The target is the putative sporulation protein YqfC from Eubacteriales.

Target sequence: MNVPGDVLYGDVLVRLSGNREAIIENYKGILLYTPEEIAVACKKFTLRFCGEHMHIQYFSGSDMKVIGTIETITYVSNGDLCF

Starting minibinder: HKLTLKEIKKIIKEIIKENGVEDVGLSVDEEENTIDIYISPSFEEVFNTIVPYIQEVKKKTGSNDIRIQFYEVDEEEIKKYQ

The predicted pose of the binder on its target:
Amino acid sequence: MNVPGDVLYGDVLVRLSGNREAIIENYKGILLYTPEEIAVACKKFTLRFCGEHMHIQYFSGSDMKVIGTIETITYVSNGDLCF
Amino acid sequence: HKLTLKEIKKIIKEIIKENGVEDVGLSVDEEENTIDIYISPSFEEVFNTIVPYIQEVKKKTGSNDIRIQFYEVDEEEIKKYQ
Repeated sequence: MNVPGDVLYGDVLVRLSGNREAIIENYKGILLYTPEEIAVACKKFTLRFCGEHMHIQYFSGSDMKVIGTIETITYVSNGDLCF
Repeated sequence: HKLTLKEIKKIIKEIIKENGVEDVGLSVDEEENTIDIYISPSFEEVFNTIVPYIQEVKKKTGSNDIRIQFYEVDEEEIKKYQ
């Protein structure tokens, strides 16, 4: 079974290891970082990670890694985040 | 044009200096195509101060394949990379 092309090229991929680690692929940029909130710009929406003691361990143009305690992940319309 | 790791490191060092950030160290890992950033003690402040500029530079120069890796270390360890 083939994965649809828009899943491979257009949509962000999030790989979770429990609630302690997330690898985010195909993101556009990092908008906000606090240990309690990380906002990641994507093509269609913004991913909002909320939790405790979170860190961005690394980022490149293709992927990034969040570690810590991840409590929620919310899909937010681009431009609708309240800071 | 695409920049080398050393050129990007130099730009990051200038961003740090211009923003008054003092407790940050830098090194280059050619094998992993990575710039290491060593931070103590205010990770949140340093990250939010410099990362927007780093992202802009990487995008404008076509250097998005370069990885930025963060390490939280004590102040004495940072001096090894300054």

Every structure and binding outcome here is computed, and none has been measured.

## Mutant 1

Note on F47Y+K58Q+N64Q+I66T: the set weakens predicted affinity. Binder Phe47 rests against target Ile30, Tyr33 and Ile56, whereas tyrosine leaves both isoleucines and touches Tyr33 and His55. Binder position 58 also draws back from target Phe59. Lost hydrophobic contact may be responsible, though no substitution is isolated. The starting sequence remains the working design.

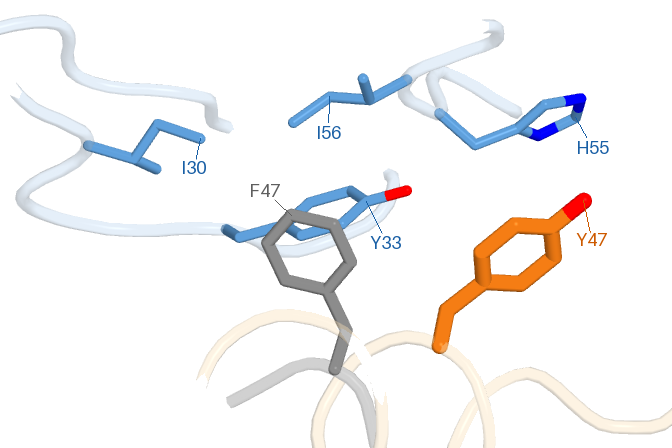
F47Y with target Ile30, Tyr33, His55 and Ile56, showing the old side chain in gray, the new in orange and the target's residues in blue. Here and below, any dashes link polar atoms that lie close in one sampled model; the text follows the consensus of the predictions, so the two can differ.

## Mutant 2

If the binder takes on F70I, its engagement with the target will likely be severely impaired. Binder Phe70, in strand 3, pairs its backbone with target Gln57 and leans on target Phe59. With isoleucine, the complex cannot be modelled reliably, so no new contacts explain the loss. Phe70 stays.

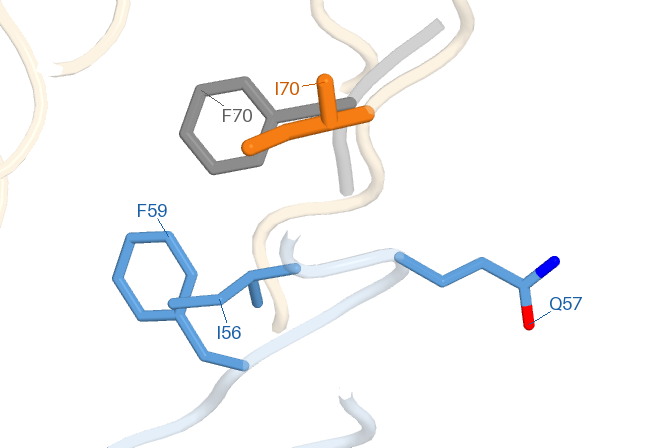
F70I with target Ile56, Gln57 and Phe59.

## Mutant 3

What Q55N+K58L+I68D+E72D produces is much weaker predicted binding, with no dependable placement of the binder. The original Gln55, Lys58 and Ile68 of the binder all touch target Phe59. Putting a charged aspartate against that ring is plausibly costly, but the blame cannot be divided. The set is dropped.

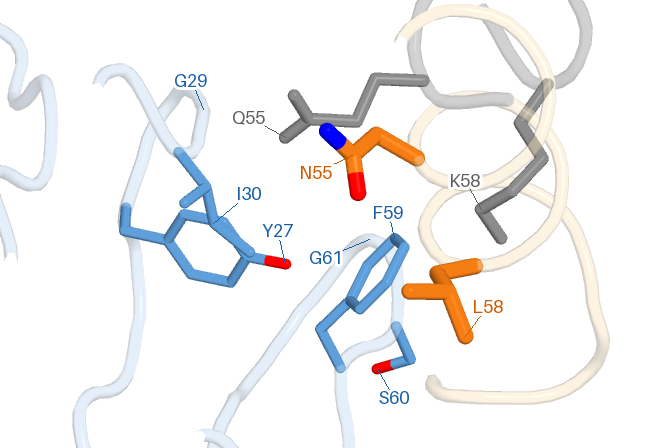
K58L and Q55N, laid onto the earlier design's pose, with target Tyr27, Ile30 and Phe59.

## Mutant 4

Note on N48A+K58L+N64E+I68V: the set improves predicted affinity. Binder Ala48 gives up asparagine's hydrogen bond to the backbone of target Tyr33 but still touches that residue. Binder Glu64 and Val68 keep the backbone pairing with target Gly61 and Phe59, while Leu58 only grazes Phe59.

Nearby in helix 2, binder Val51 gains target Tyr33 and binder Ile54 gains target Phe59. Mutant 1 gains these too, so they cannot alone explain the improvement. All four substitutions enter the working design, with the credit unassigned.

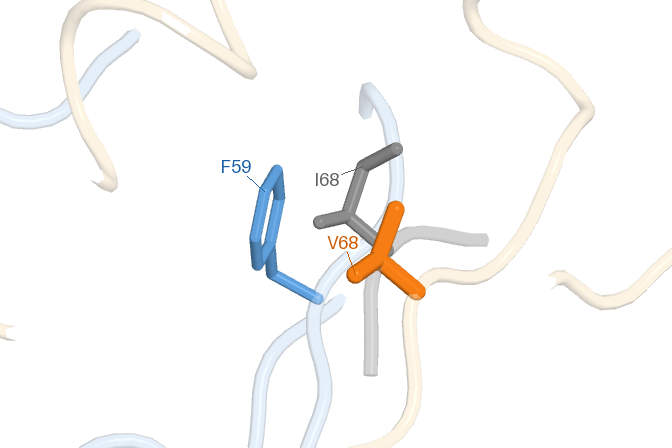
I68V with target Phe59.

## Mutant 5

If the binder takes on V51Y, its engagement will likely be greatly impaired. Binder Val51 sits against target Tyr33 and Phe59. Tyrosine leaves Tyr33 and hydrogen-bonds to the backbone of target Ile30, while binder Gln55 loses its own bond there and binder Ala48 loses Tyr33. The ring seems too large to fit without disturbing its neighbours. Val51 stays.

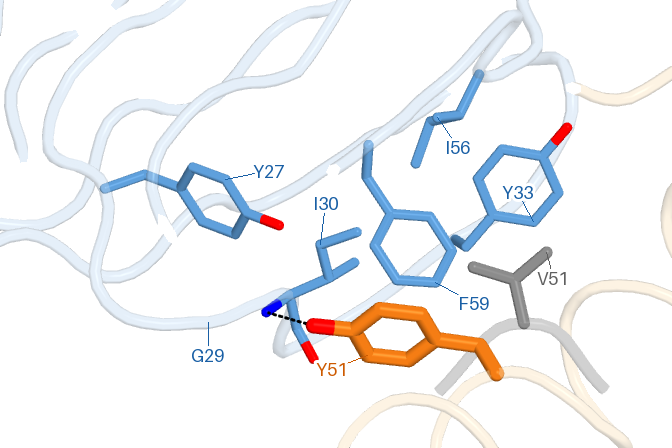
V51Y with target Ile30, Tyr33 and Phe59.

## Mutant 6

What Q55V produces is tighter predicted binding. Binder Gln55, in helix 2, hydrogen-bonds to target Tyr27 and the backbone of Ile30. Valine gives up those bonds and nestles against target Tyr27, Ile30 and Phe59, which suggests that this patch prefers compact hydrophobic contact. Binder Pro52 now reaches target Ile30, and binder Leu58 and Glu64 engage target Ser60. Q55V joins the working design.

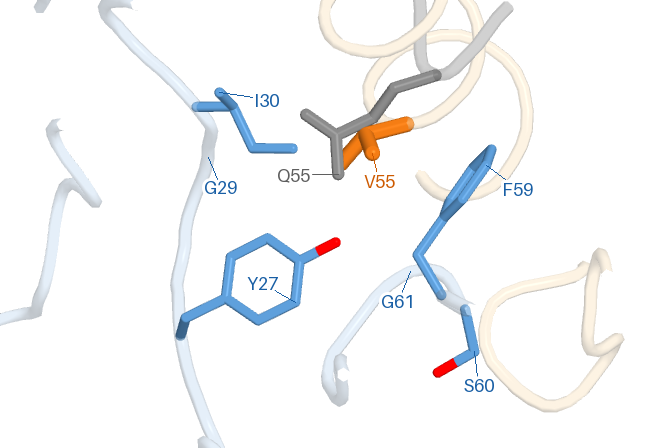
Q55V with target Tyr27, Ile30 and Phe59.

## Mutant 7

Note on K59R: it leaves predicted affinity about as is. Binder Lys59, in helix 2, touches target Gly61. Arginine adds hydrogen bonds to the backbone of target Tyr27, Lys28 and Gly61, but brings its positive charge close to Lys28, which may cancel the benefit. Lys59 stays.

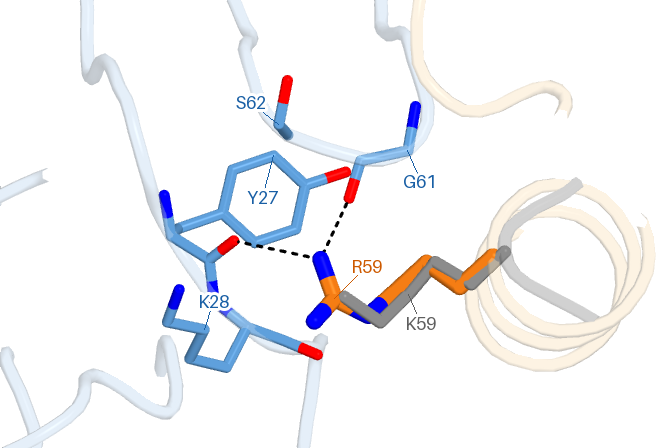
K59R with target Tyr27, Lys28 and Gly61.

## Mutant 8

If the binder takes on I66V+R67S+V68A+Q69R, its engagement will likely be badly impaired, and no trustworthy complex emerges. In the working design, Arg67 and Gln69 lie against target Tyr58, and Val68 against target Phe59. Changing them together may strip strand 3 of side-chain support for its pairing with the target. None is kept.

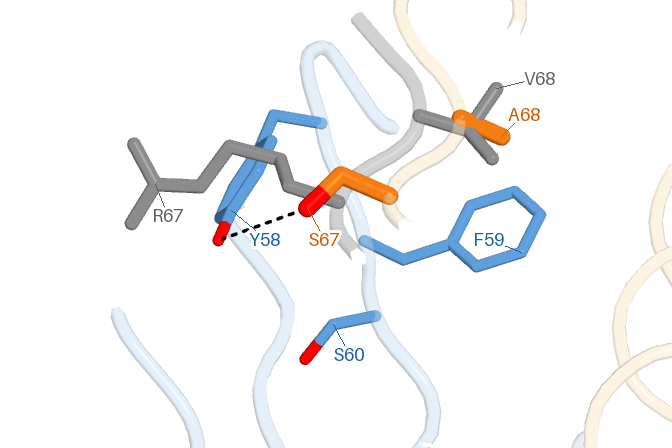
V68A and R67S with target Tyr58, Phe59 and Ser60.

## Mutant 9

What L58Q produces is far weaker predicted binding. Binder Leu58 rests on target Ser60, whereas glutamine only brushes the stretch from Phe59 to Gly61. Binder Glu64 also loses its hydrogen bond to target Ser60. Leucine may help seat the end of helix 2 and the following loop against the target, and it stays.

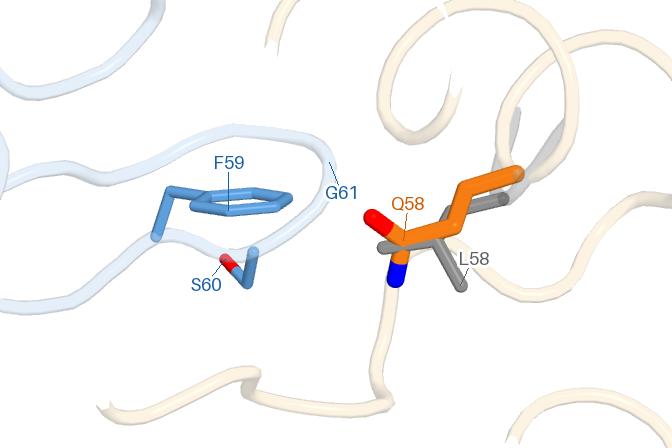
L58Q with target Phe59, Ser60 and Gly61.

## Mutant 10

Note on P52I+I54V+E64L+Q69H: the set lowers predicted affinity. Binder Ile52 and Val54 keep the contacts with target Ile30 and Phe59, respectively. Binder Leu64 still pairs with target Gly61 but lacks the bond to Ser60, and binder His69 loses the bond to the backbone of target Gln57. Either loss could contribute, and the set is dropped.

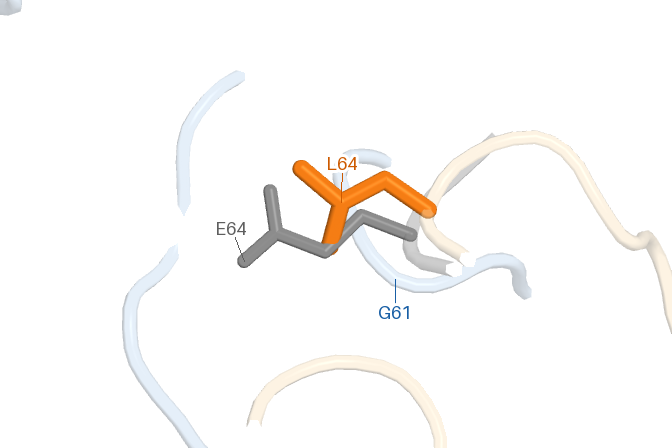
E64L with target Gly61.

## Mutant 11

If the binder takes on I66Y, its engagement will likely be preserved. Both side chains at this loop position only skim target Phe59, Ser60 and Gly61, so the added ring apparently has little to act on. Ile66 stays.

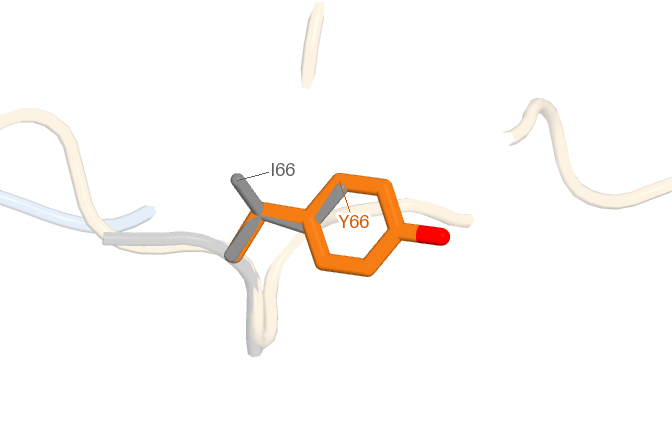
I66Y, with no target residue near enough to be drawn.

## Mutant 12

What K59Q produces is essentially unaltered predicted binding. Like lysine, glutamine touches target Gly61, and it adds hydrogen bonds to the backbone of target Lys28 and Gly61. Meanwhile binder Gln69 loses its bond to target Gln57. As with arginine, extra bonds from this position bring no net gain, and Lys59 stays.

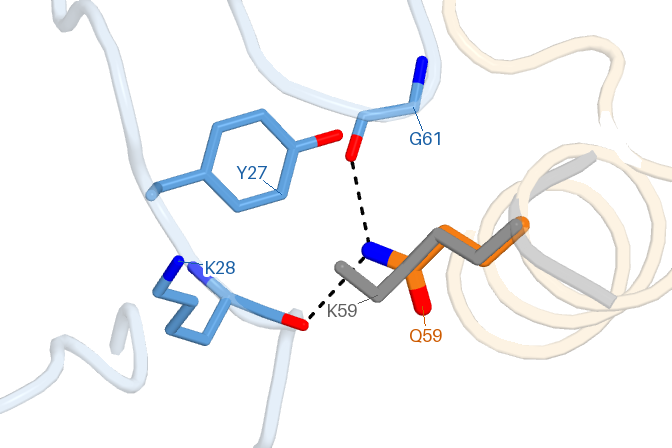
K59Q with target Tyr27, Lys28 and Gly61.

## Mutant 13

Note on E56I+I66V+V68A+Q69F: the set reduces predicted affinity. Binder positions 56 and 66 have little target contact before or after. Binder Ala68 still pairs with and touches target Phe59, though with less hydrophobic surface. Binder Phe69 touches target Tyr58 but has no side-chain group to bond to the backbone of Gln57. The strand substitutions are the likelier causes, and nothing is carried forward.

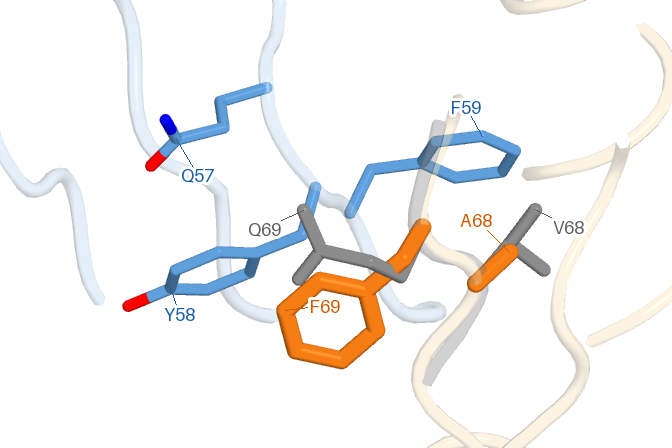
V68A and Q69F with target Gln57, Tyr58 and Phe59.

## Mutant 14

If the binder takes on A48L, its engagement will likely be sharply impaired. Binder Ala48 touches target Tyr33, and leucine keeps that contact while adding target Pro35. The contacts do not explain the loss, although the extra bulk might hinder the close approach of helix 2. Ala48 stays.

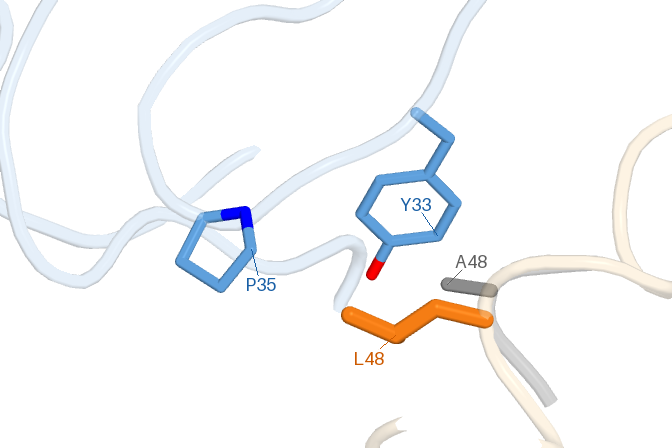
A48L with target Tyr33 and Pro35.

## Mutant 15

What Q69L produces is much weaker predicted binding. Leucine lies against target Tyr58, as binder Gln69 does, but cannot hydrogen-bond to the backbone of target Gln57. This single substitution argues for glutamine's amide beside the paired strands. The bond may not be the whole reason, since mutant 12 loses it with no net cost. Gln69 stays.

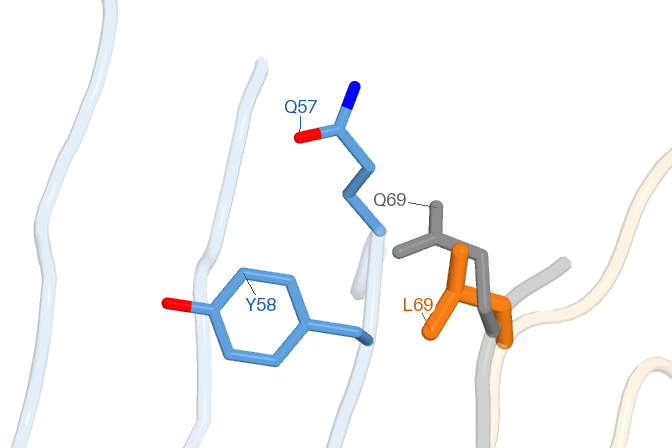
Q69L with target Gln57 and Tyr58.

## Mutant 16

Note on V55L+K59E+I66A+Q69M: the set greatly weakens predicted affinity. Binder Leu55 touches the same target residues as valine, and Ala66 remains peripheral. Binder Glu59 pulls away from target Gly61 and hardly reaches Lys28, despite their opposite charges. Binder Met69 lacks the bond to target Gln57, and binder Leu58 and Glu64 both let go of target Ser60. Replacing Gln69 could account for much of the drop, so the others cannot be judged separately. None is kept.

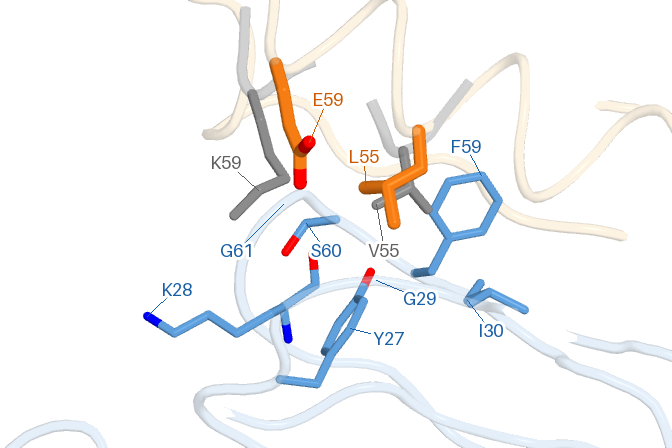
V55L and K59E with target Tyr27, Lys28, Ile30, Phe59 and Gly61.

## Mutant 17

If the binder now takes on F70I, its engagement will likely be enhanced. Isoleucine keeps phenylalanine's backbone pairing with target Gln57 and its contact with target Phe59, and also rests against Gln57. Binder Gln69 loses touch with target Tyr58.

The same substitution is predicted to be very damaging in mutant 2, before the changes from mutants 4 and 6. A β-branched residue suits a strand, but here it apparently helps only once the surrounding interface has changed. F70I joins the working design.

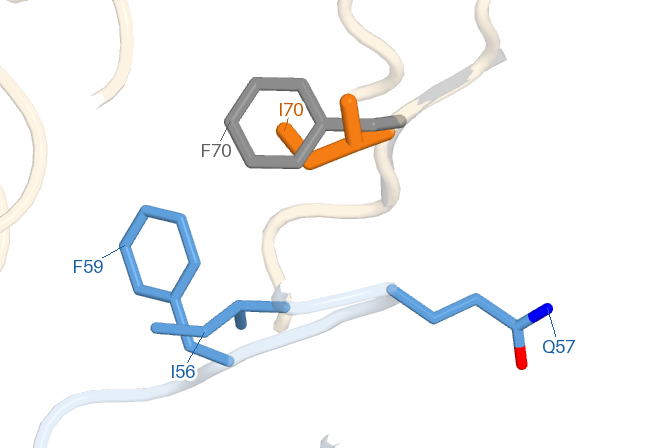
F70I with target Ile56, Gln57 and Phe59.

## Mutant 18

What E44L+V51A+L58M+I70S produces is far weaker predicted binding. Binder Leu44 makes no lasting target contact, and Met58 touches target Ser60 as leucine does. Binder Ala51 keeps target Tyr33 and Phe59 with a smaller side chain. Binder Ser70 gains hydrogen bonds to the backbone of target Ile56 and Gln57 but leaves Phe59. Thinner hydrophobic cover around that ring is a plausible cause, though no substitution is isolated. The set is dropped.

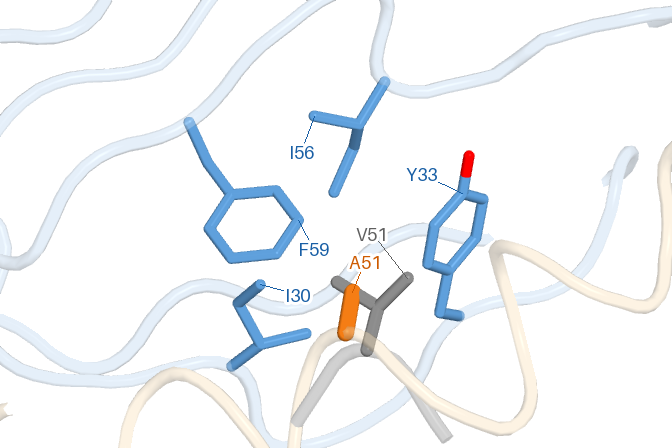
V51A with target Ile30, Tyr33, Ile56 and Phe59.

## Mutant 19

Note on I35V: it leaves predicted affinity roughly unchanged. Binder position 35 lies in strand 2 and makes no sustained contact with the target as either residue. Ile35 stays.

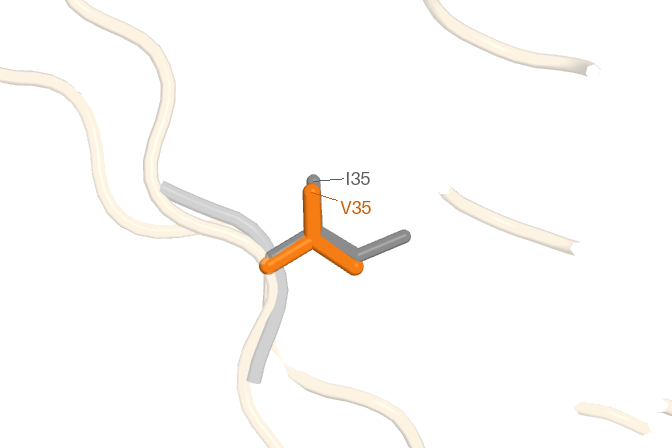
I35V, with no target residue close enough to be drawn.

## What the predictions favor

The best design is mutant 17, which carries N48A+Q55V+K58L+N64E+I68V+F70I. Its interface is modelled with confidence, and it is predicted to bind far better than the starting design.

Final minibinder: HKLTLKEIKKIIKEIIKENGVEDVGLSVDEEENTIDIYISPSFEEVFATIVPYIVEVLKKTGSEDIRVQIYEVDEEEIKKYQ

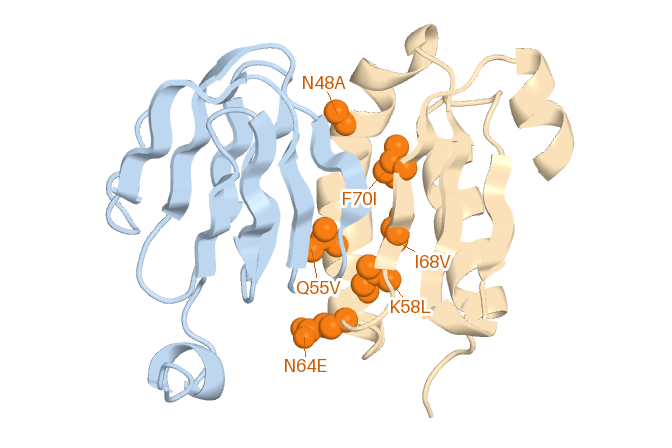
The final complex, with the target in pale blue, the binder in pale orange and the side chains that differ from the start as orange spheres.

The predictions favor a binder that pairs with the target's strand and surrounds target Phe59 with aliphatic side chains. Binder Ile70, Val68 and Glu64 make backbone hydrogen bonds to target Gln57, Phe59 and Gly61, respectively. Binder Arg67 lies against target Tyr58, and binder position 69 does best as glutamine, bonded to the backbone of target Gln57.

Helix 2 does best with compact hydrophobic residues. Binder Ala48 and Val51 meet target Tyr33, while Val51, Ile54 and Val55 cover target Phe59. Binder Val55 also reaches target Tyr27 and Ile30, and binder Leu58 sits on target Ser60. Binder positions 35, 59 and 66 tolerate the single substitutions tried.

The predictions disfavor bulky residues at binder positions 48 and 51, glutamine at 58 and hydrophobic replacements at 69. They also give no support to trading hydrophobic contact around target Phe59 for extra hydrogen bonds. Isoleucine at binder position 70 is favored only alongside the earlier accepted substitutions.